The target, an RNA-binding protein from a Flavobacteriaceae bacterium (possibly a single domain of it): MSKRKFDIQKLSEVITEFSNQKQINPGLYNVRISEIWKNTMGKNILAYTEKVSLKKDKLYVKIKSSALKEELRFGESKITKLLNENIGSNSIKQIVFY

The starting antibody Fv: VH: DVQLQESGPSLVKPSQTLSLTCSVTGDSFSRLFWSWIRKFPGNRLEYMGYVILSGNTFYNPSLKSRISITRDTSKNQYYLDLNSVTTEDTATYYCANTGLGYWGQGTLVTVSA VL: DIVLTQSPATLSVTPGNSVSLSCRASQSVGKNLHWYQQKSHESPRLLIKYASELQSGIPSRFSGSGSGTDFTLSINSVETEDFGMYFCQQRKSEPYTFGGGTKLEIK

Backbone model:
Amino acid sequence: MSKRKFDIQKLSEVITEFSNQKQINPGLYNVRISEIWKNTMGKNILAYTEKVSLKKDKLYVKIKSSALKEELRFGESKITKLLNENIGSNSIKQIVFY
Amino acid sequence: DVQLQESGPSLVKPSQTLSLTCSVTGDSFSRLFWSWIRKFPGNRLEYMGYVILSGNTFYNPSLKSRISITRDTSKNQYYLDLNSVTTEDTATYYCANTGLGYWGQGTLVTVSA
Amino acid sequence: DIVLTQSPATLSVTPGNSVSLSCRASQSVGKNLHWYQQKSHESPRLLIKYASELQSGIPSRFSGSGSGTDFTLSINSVETEDFGMYFCQQRKSEPYTFGGGTKLEIK
Repeated sequence: MSKRKFDIQKLSEVITEFSNQKQINPGLYNVRISEIWKNTMGKNILAYTEKVSLKKDKLYVKIKSSALKEELRFGESKITKLLNENIGSNSIKQIVFY
Repeated sequence: DVQLQESGPSLVKPSQTLSLTCSVTGDSFSRLFWSWIRKFPGNRLEYMGYVILSGNTFYNPSLKSRISITRDTSKNQYYLDLNSVTTEDTATYYCANTGLGYWGQGTLVTVSA
Repeated sequence: DIVLTQSPATLSVTPGNSVSLSCRASQSVGKNLHWYQQKSHESPRLLIKYASELQSGIPSRFSGSGSGTDFTLSINSVETEDFGMYFCQQRKSEPYTFGGGTKLEIK
């Protein structure tokens, strides 16, 4: 059992806890969605990410590179699927890059 | 400005593996989607697949696991391997970041005995 | 796979006239429909994104409209530099697909 398995278990616990917190504690919900973004998109995309917040079923992501923002818009359906897989539900219906 | 350039053989024999390299220059090393697209004789375009920066891939099912797209971030390159080619794989191959409208010049690969 | 059917296959036009090119999807793609131009011996060039958004650097004589399954690329006052192939692409559902193209040619 390696460091990699421990990291996978911690990610799974984060996703489960995220789903449970959605209805009860909105402030923590937004902190948790930021962690899902980090884990899904990786370090290089995170470096250009200024803000992540989920309002109802729309994810708002502020990206400080206009070039990356346009690329992310083109990949919205794939990104939405990846994020929802890591959340464990279909919580996100749309992503708005600004 | 970002520039993409395909490189690799222009002639490949049937049953061999077609291997192409896309070299990316400029200031876009943090791009998300790295795509391969091909244009057949007769002007039909096919989206072959992509690799994203995190390592996730998508491959067009029409290529039936013959395709592999990989990336070497230290070289600013990404690669196409297409196994077991036939003459029907003769096409112009483009590497692209289609969301930004960046395309390589394209390279014609002929599959012929 | 989502099939995109472009019509007409060939469109002959005198420079100065206006034209419309059609793209029809086999199922709804919302506004996730994009238009490319490809001239001989060149790579494709993105013209219109998300059905109606003009790409930076593209002349304003190009415009796009539609949503769902029916889309139109319009060129007001065609110039000689506009002749070539035009492709629509959907990015709603993988695999992303292209239409068969419309060739815009002189007269």

The site is mostly helical, taking in target residues Met41 to Tyr48 and Ser65 to Leu82. It combines hydrophobic side chains, such as Ile45, Leu68, Leu72 and Phe74, with the charged Glu70, Glu71, Arg73 and Lys78. Antibody residues are marked heavy or light, and unmarked residues belong to the target. Numbering runs sequentially along each chain and follows no antibody scheme. All structures and binding outcomes here come from prediction, and none has been measured.

The first trial, heavy S30H in CDR-H1, ranks about level with the starting design. The serine only grazes Tyr48 and Leu68, and the histidine finds no lasting contact, so little appears to be at stake here. The starting design remains the parent sequence.

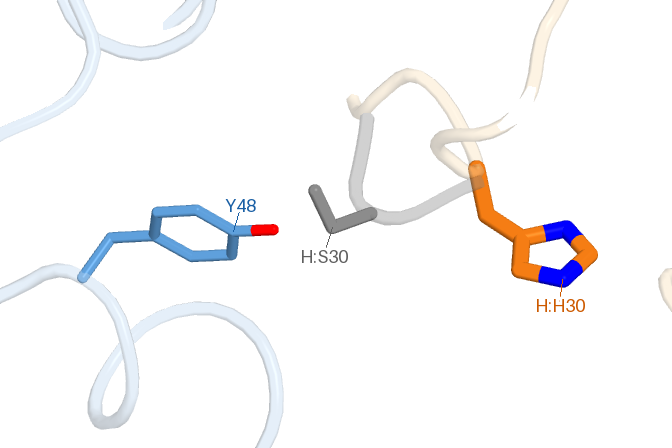
Heavy S30H near target Tyr48, with the old side chain in gray, the new one in orange and the target's residues in blue. These views use one predicted model apiece and draw its polar contacts as dashes; the text goes by what most predictions agree on, which may be fewer bonds.

Light Y50F, in CDR-L2, is predicted to bind better and becomes the parent sequence. The tyrosine lies against Arg73 and hydrogen bonds to the backbone of Arg73 and Phe74. Phenylalanine gives up that bonding but packs against both residues, while heavy Asn56 gains a hydrogen bond to Lys78. The ring seems to matter more than the hydroxyl.

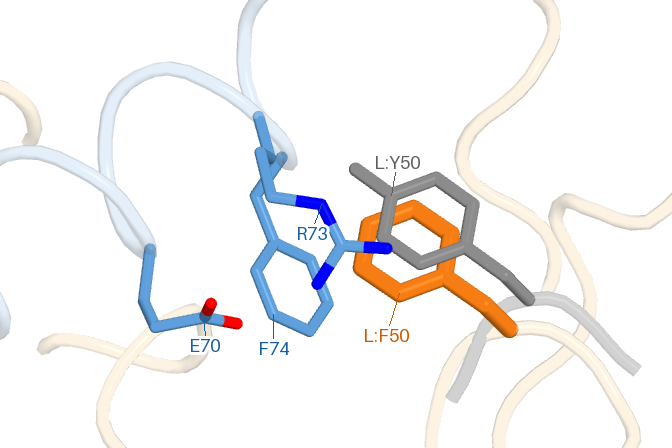
Light Y50F with target Glu70, Arg73 and Phe74.

With heavy F33T, in CDR-H1, the design ranks far lower. Heavy Phe33 rests against Glu71 and Gly75, and its backbone hydrogen bonds to Glu71. The variant cannot be placed reliably on the target, so its contacts are unknown, but a short, branched threonine probably cannot fill the ring's space. The phenylalanine stays.

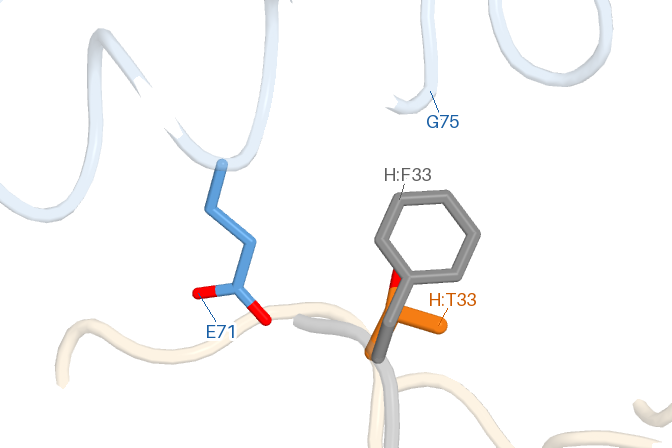
Heavy F33T laid onto the earlier design's pose, with target Glu71 and Gly75.

Heavy T98F + heavy G99T, in CDR-H3, is predicted to boost binding, and both replacements are carried forward. The old residues merely brush Phe74. Now heavy Phe98 packs against Glu71, Phe74 and Gly75, and heavy Thr99 against Glu70, Glu71 and Phe74. Having no side chain, Gly75 leaves room for a ring to approach the helix. The gain comes despite heavy Leu32 losing its packing on Glu71 and Leu72, and heavy Phe33 leaving Gly75. This trial cannot divide the credit between the replacements.

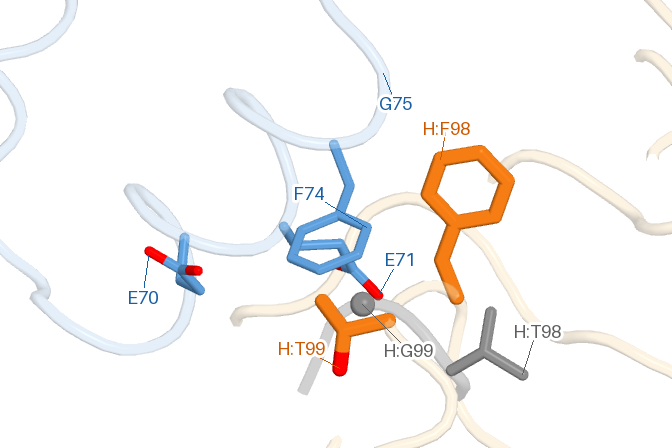
Heavy T98F + heavy G99T with target Glu70, Glu71, Phe74 and Gly75, the old binder laid onto the new pose.

Heavy F33R + light H34S ranks far below the parent sequence and is dropped. The pair removes the ring lying on Glu71 and the CDR-L1 histidine lying on Phe74, and no dependable pose emerges. Arginine could in principle pair with glutamate, but nothing here suggests that this makes up for the lost packing. Either replacement could be responsible.

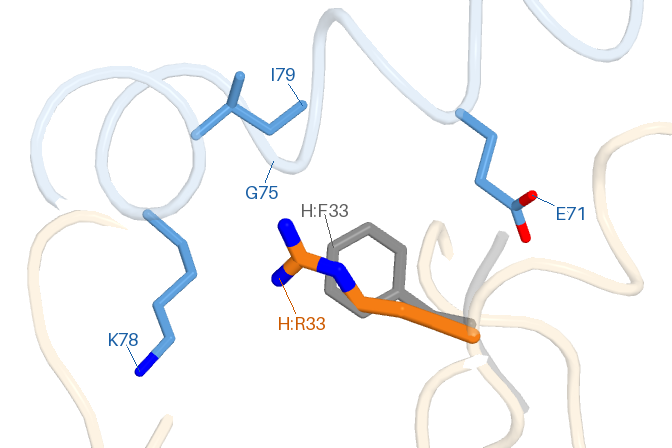
Heavy F33R laid onto the earlier design's pose, with target Glu71, Gly75, Lys78 and Ile79.

The modelled interface improves with heavy S54E, in CDR-H2, which joins the parent sequence. The serine has no stable contact, whereas the glutamate packs against Gly42, and the pose shifts. Heavy Phe29 and heavy Phe33 reach Leu68, and heavy Tyr50 meets Lys78. Heavy Leu32 loses its backbone hydrogen bond to Glu71, and heavy Phe98 its packing there. No salt bridge appears, so the benefit may lie in the new seating of the aromatic rings.

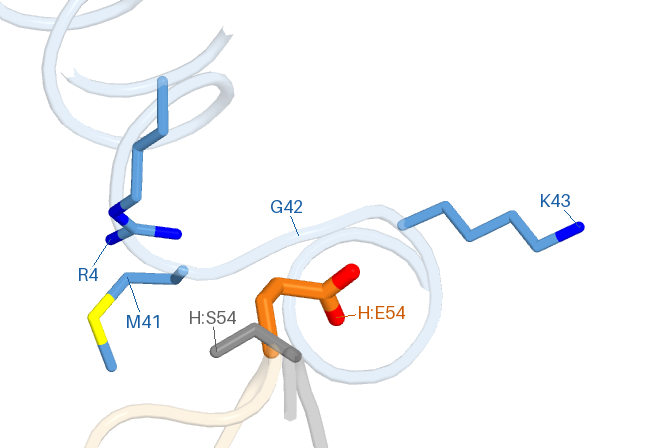
Heavy S54E with target Arg4, Met41, Gly42 and Lys43.

Light R91H, in CDR-L3, leaves the ranking essentially unchanged and is not kept. Histidine packs against Phe74 as arginine does. Both offer a flat, nitrogen-bearing group, and a full positive charge seems unnecessary.

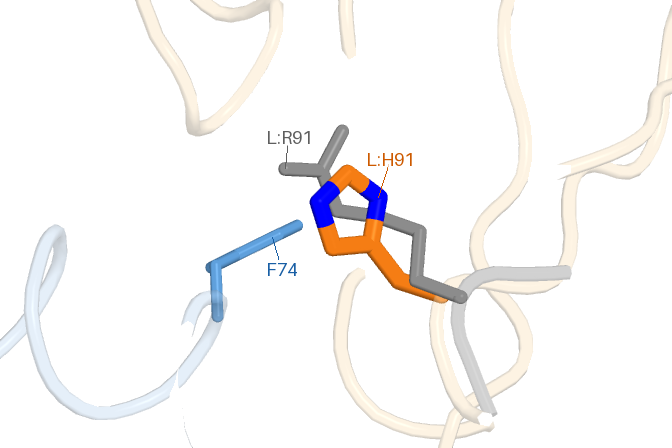
Light R91H with target Phe74.

Heavy Y50S + heavy F98L is predicted to bind much worse and is discarded. In the parent sequence, heavy Tyr50 lies against Lys78, and heavy Phe98 covers Phe74 and Gly75. Without these rings the model settles on no reliable pose. Lost aromatic surface is a plausible cause, though the share of each replacement is unknown.

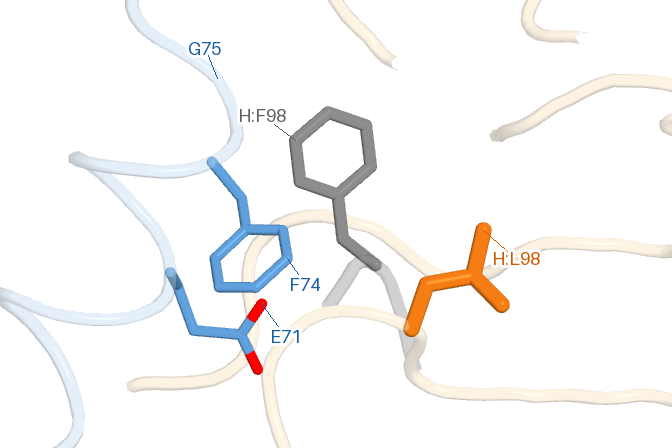
Heavy F98L laid onto the earlier design's pose, with target Glu71, Phe74 and Gly75.

Light R91L ranks lower, so the arginine stays. Leucine still packs against Phe74, but heavy Phe33 loses Leu68 elsewhere in the site. The local contacts do not explain the drop. Since histidine is tolerated, a flat or polar group may suit this position better than a branched hydrocarbon.

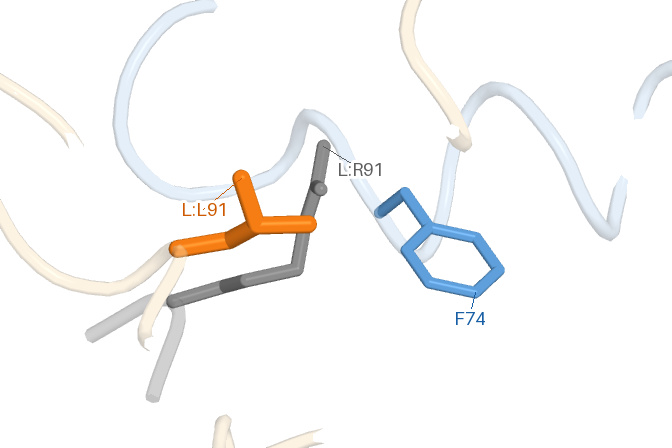
Light R91L with target Phe74.

Under light F50Q the modelled interface deteriorates sharply, and the parent sequence stands. The phenylalanine packs against Arg73 and Phe74, while glutamine scarcely reaches Phe74. The salt bridge from light Glu53 to Arg73 also disappears. The ring may hold Arg73 in position for that pairing, a job a flexible amide would do poorly.

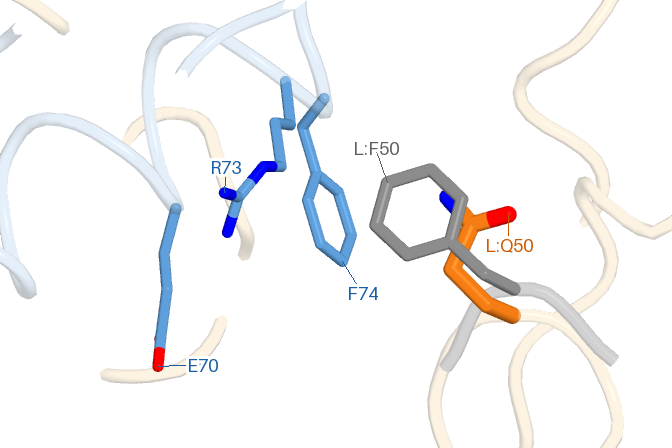
Light F50Q with target Glu70, Arg73 and Phe74.

Heavy F98R is predicted to diminish binding greatly and is set aside. Arginine exchanges the packing on Phe74 and Gly75 for a hydrogen bond to the Phe74 backbone. Heavy Phe33 also loses Ile45 and Leu68, and heavy Glu54 loses Gly42. The polar bond is apparently a poor substitute for a ring whose fit supports other parts of the interface.

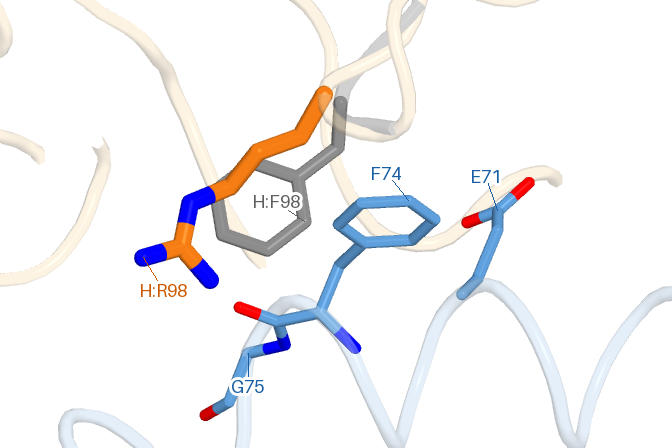
Heavy F98R with target Glu71, Phe74 and Gly75.

Heavy T99G + light K92L ranks higher and becomes the parent sequence. The restored glycine keeps the backbone hydrogen bond to Glu71 but sheds the threonine's packing on Glu70, Glu71 and Phe74. In CDR-L3, the lysine's backbone hydrogen bond to Ser77 gives way to a faint touch from leucine. Heavy Asn97 gains packing on Glu71, and heavy Tyr50 leaves Lys78. These contacts offer no clear reason for the gain, and neither replacement is tested alone. Heavy Thr99, though, is evidently dispensable in this setting.

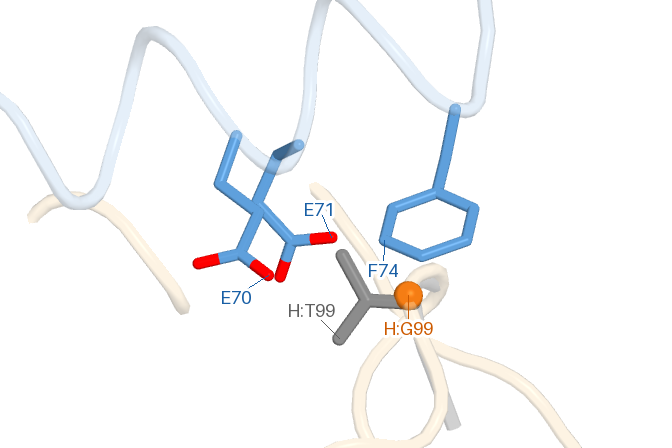
Heavy T99G with target Glu70, Glu71 and Phe74.

Heavy T57I, in CDR-H2, makes no appreciable difference to the ranking and is not adopted. Neither residue holds a contact with the target, so the added hydrophobic surface presumably goes unused. Heavy Phe29 picks up Ala67 without evident benefit.

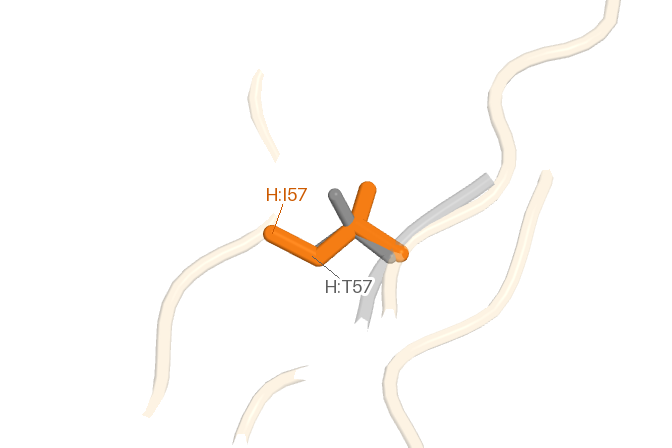
Heavy T57I, with no target residue near enough to be drawn.

Heavy G99A is predicted to bind about as well as the parent sequence, which keeps its glycine. Alanine preserves the backbone hydrogen bond to Glu71 and adds packing on Glu71 and Phe74, while heavy Phe29 again reaches Ala67. A methyl group fits, but extra contact does not necessarily raise the rank.

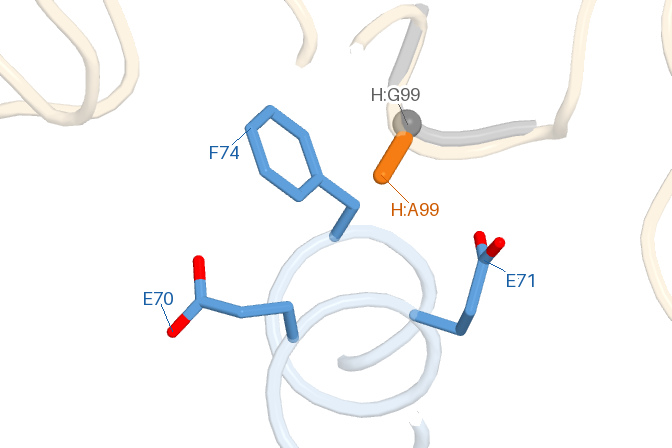
Heavy G99A with target Glu70, Glu71 and Phe74.

Heavy I52L + heavy N56S, both in CDR-H2, is predicted to bind worse and is not retained. The isoleucine skims Lys78, and the leucine skims Lys78 and Leu82. The serine loses the asparagine's slight touch on Leu82. The clearer losses lie elsewhere, as heavy Phe33 comes off Glu71 and heavy Leu53 off Met41. One or both replacements may alter how the loop supports its neighbors.

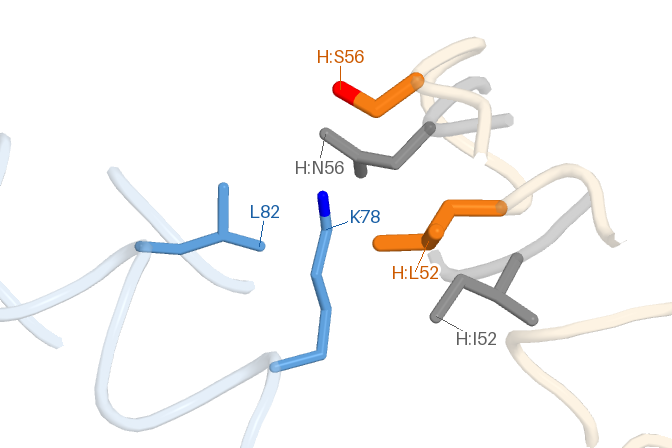
Heavy I52L + heavy N56S with target Lys78 and Leu82.

The modelled interface deteriorates with heavy F33Y, and the phenylalanine is kept. By now heavy Phe33 sits among Ile45, Leu68, Glu71 and Leu72, whereas tyrosine retains only Leu72. This largely hydrophobic pocket probably has neither room nor a good bonding partner for the hydroxyl.

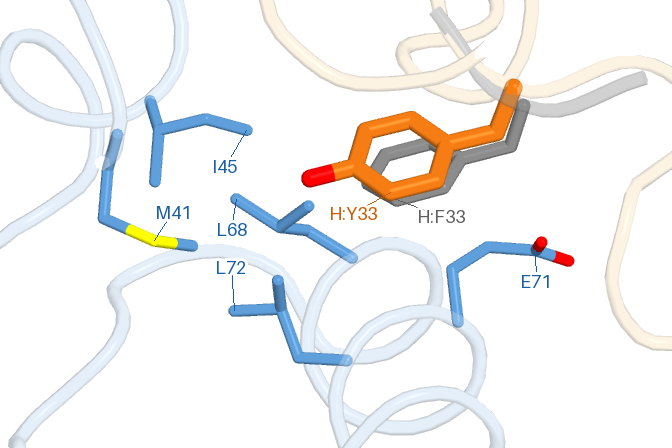
Heavy F33Y with target Met41, Ile45, Leu68, Glu71 and Leu72.

Heavy F33L + light F50L ranks far lower and is rejected. Heavy Leu33 only grazes Leu68 and Glu71, and light Leu50 only grazes Arg73, where both rings had packed well. New contacts from heavy Phe29 to Ala67 and heavy Leu32 to Asn44 do not compensate. Hydrophobicity without the ring's reach and shape seems insufficient at one or both positions.

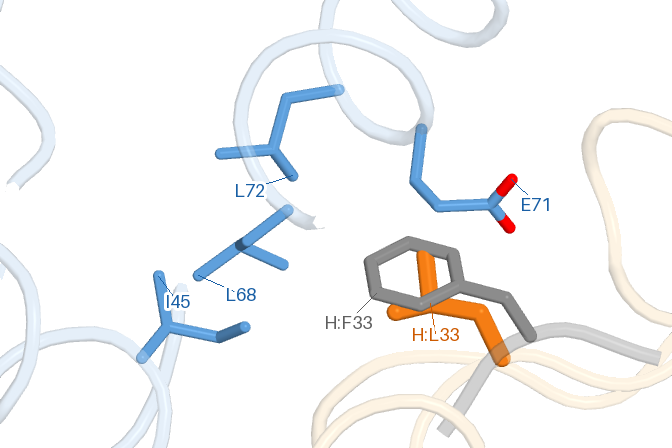
Heavy F33L with target Ile45, Leu68, Glu71 and Leu72.

Heavy G99E is predicted to diminish binding severely, leaving the parent sequence in place. The backbone hydrogen bond to Glu71 is lost, and the glutamate makes only glancing contact with Phe74. Heavy Arg31 and heavy Leu32 take up Glu71, while heavy Phe33 moves from Ile45 and Leu72 toward Gly75, and heavy Leu53 leaves Met41. As glycine, alanine and threonine are all accommodated, the likely trouble is a longer, negatively charged side chain beside Glu70 and Glu71.

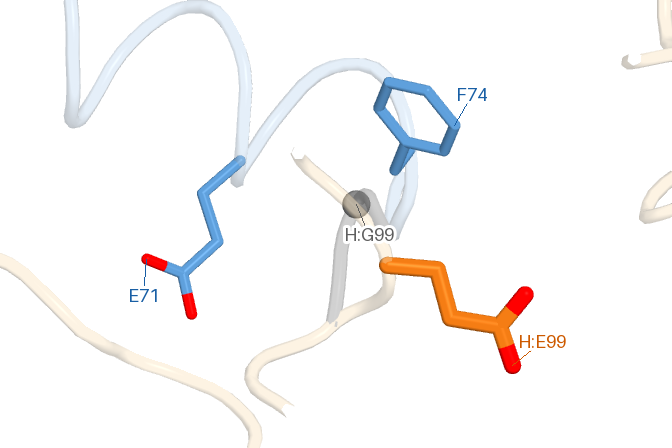
Heavy G99E with target Glu71 and Phe74.

The best design overall carries heavy S54E + heavy T98F + light Y50F + light K92L. It ranks far above the start, and its predicted interface is of moderate confidence.

Its sequence: VH: DVQLQESGPSLVKPSQTLSLTCSVTGDSFSRLFWSWIRKFPGNRLEYMGYVILEGNTFYNPSLKSRISITRDTSKNQYYLDLNSVTTEDTATYYCANFGLGYWGQGTLVTVSA VL: DIVLTQSPATLSVTPGNSVSLSCRASQSVGKNLHWYQQKSHESPRLLIKFASELQSGIPSRFSGSGSGTDFTLSINSVETEDFGMYFCQQRLSEPYTFGGGTKLEIK

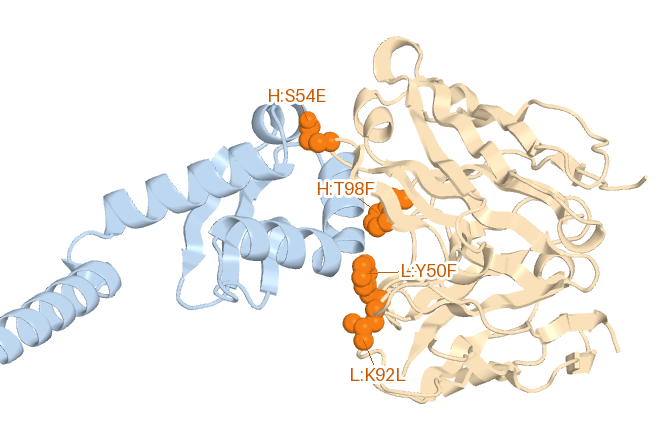
The whole final complex, with the target in pale blue, the binder in pale orange and the side chains that differ from the start as orange spheres.

For this target, the predictions favor phenylalanine at heavy 33, in the pocket of Ile45, Leu68, Glu71 and Leu72; at heavy 98, over Phe74 and Gly75; and at light 50, against Arg73 and Phe74. Heavy Phe29 extends the hydrophobic contact to Tyr48 and Leu68, and heavy Leu53 to Met41 and Ile45. Light His34 and light 91, where arginine or histidine serves, also surround Phe74. Glutamate is favored over serine at heavy 54, perhaps through its effect on the pose.

The modelled polar contacts pair light Lys49 with Glu70 and light Glu53 with Arg73, while Glu71 takes hydrogen bonds from heavy Asn97 and the backbone of heavy 99, a position suited to a small, uncharged residue. The predictions argue against trading the central rings for smaller, polar or charged side chains, and against a hydroxyl on the heavy 33 ring, leucine at light 91 or glutamate at heavy 99.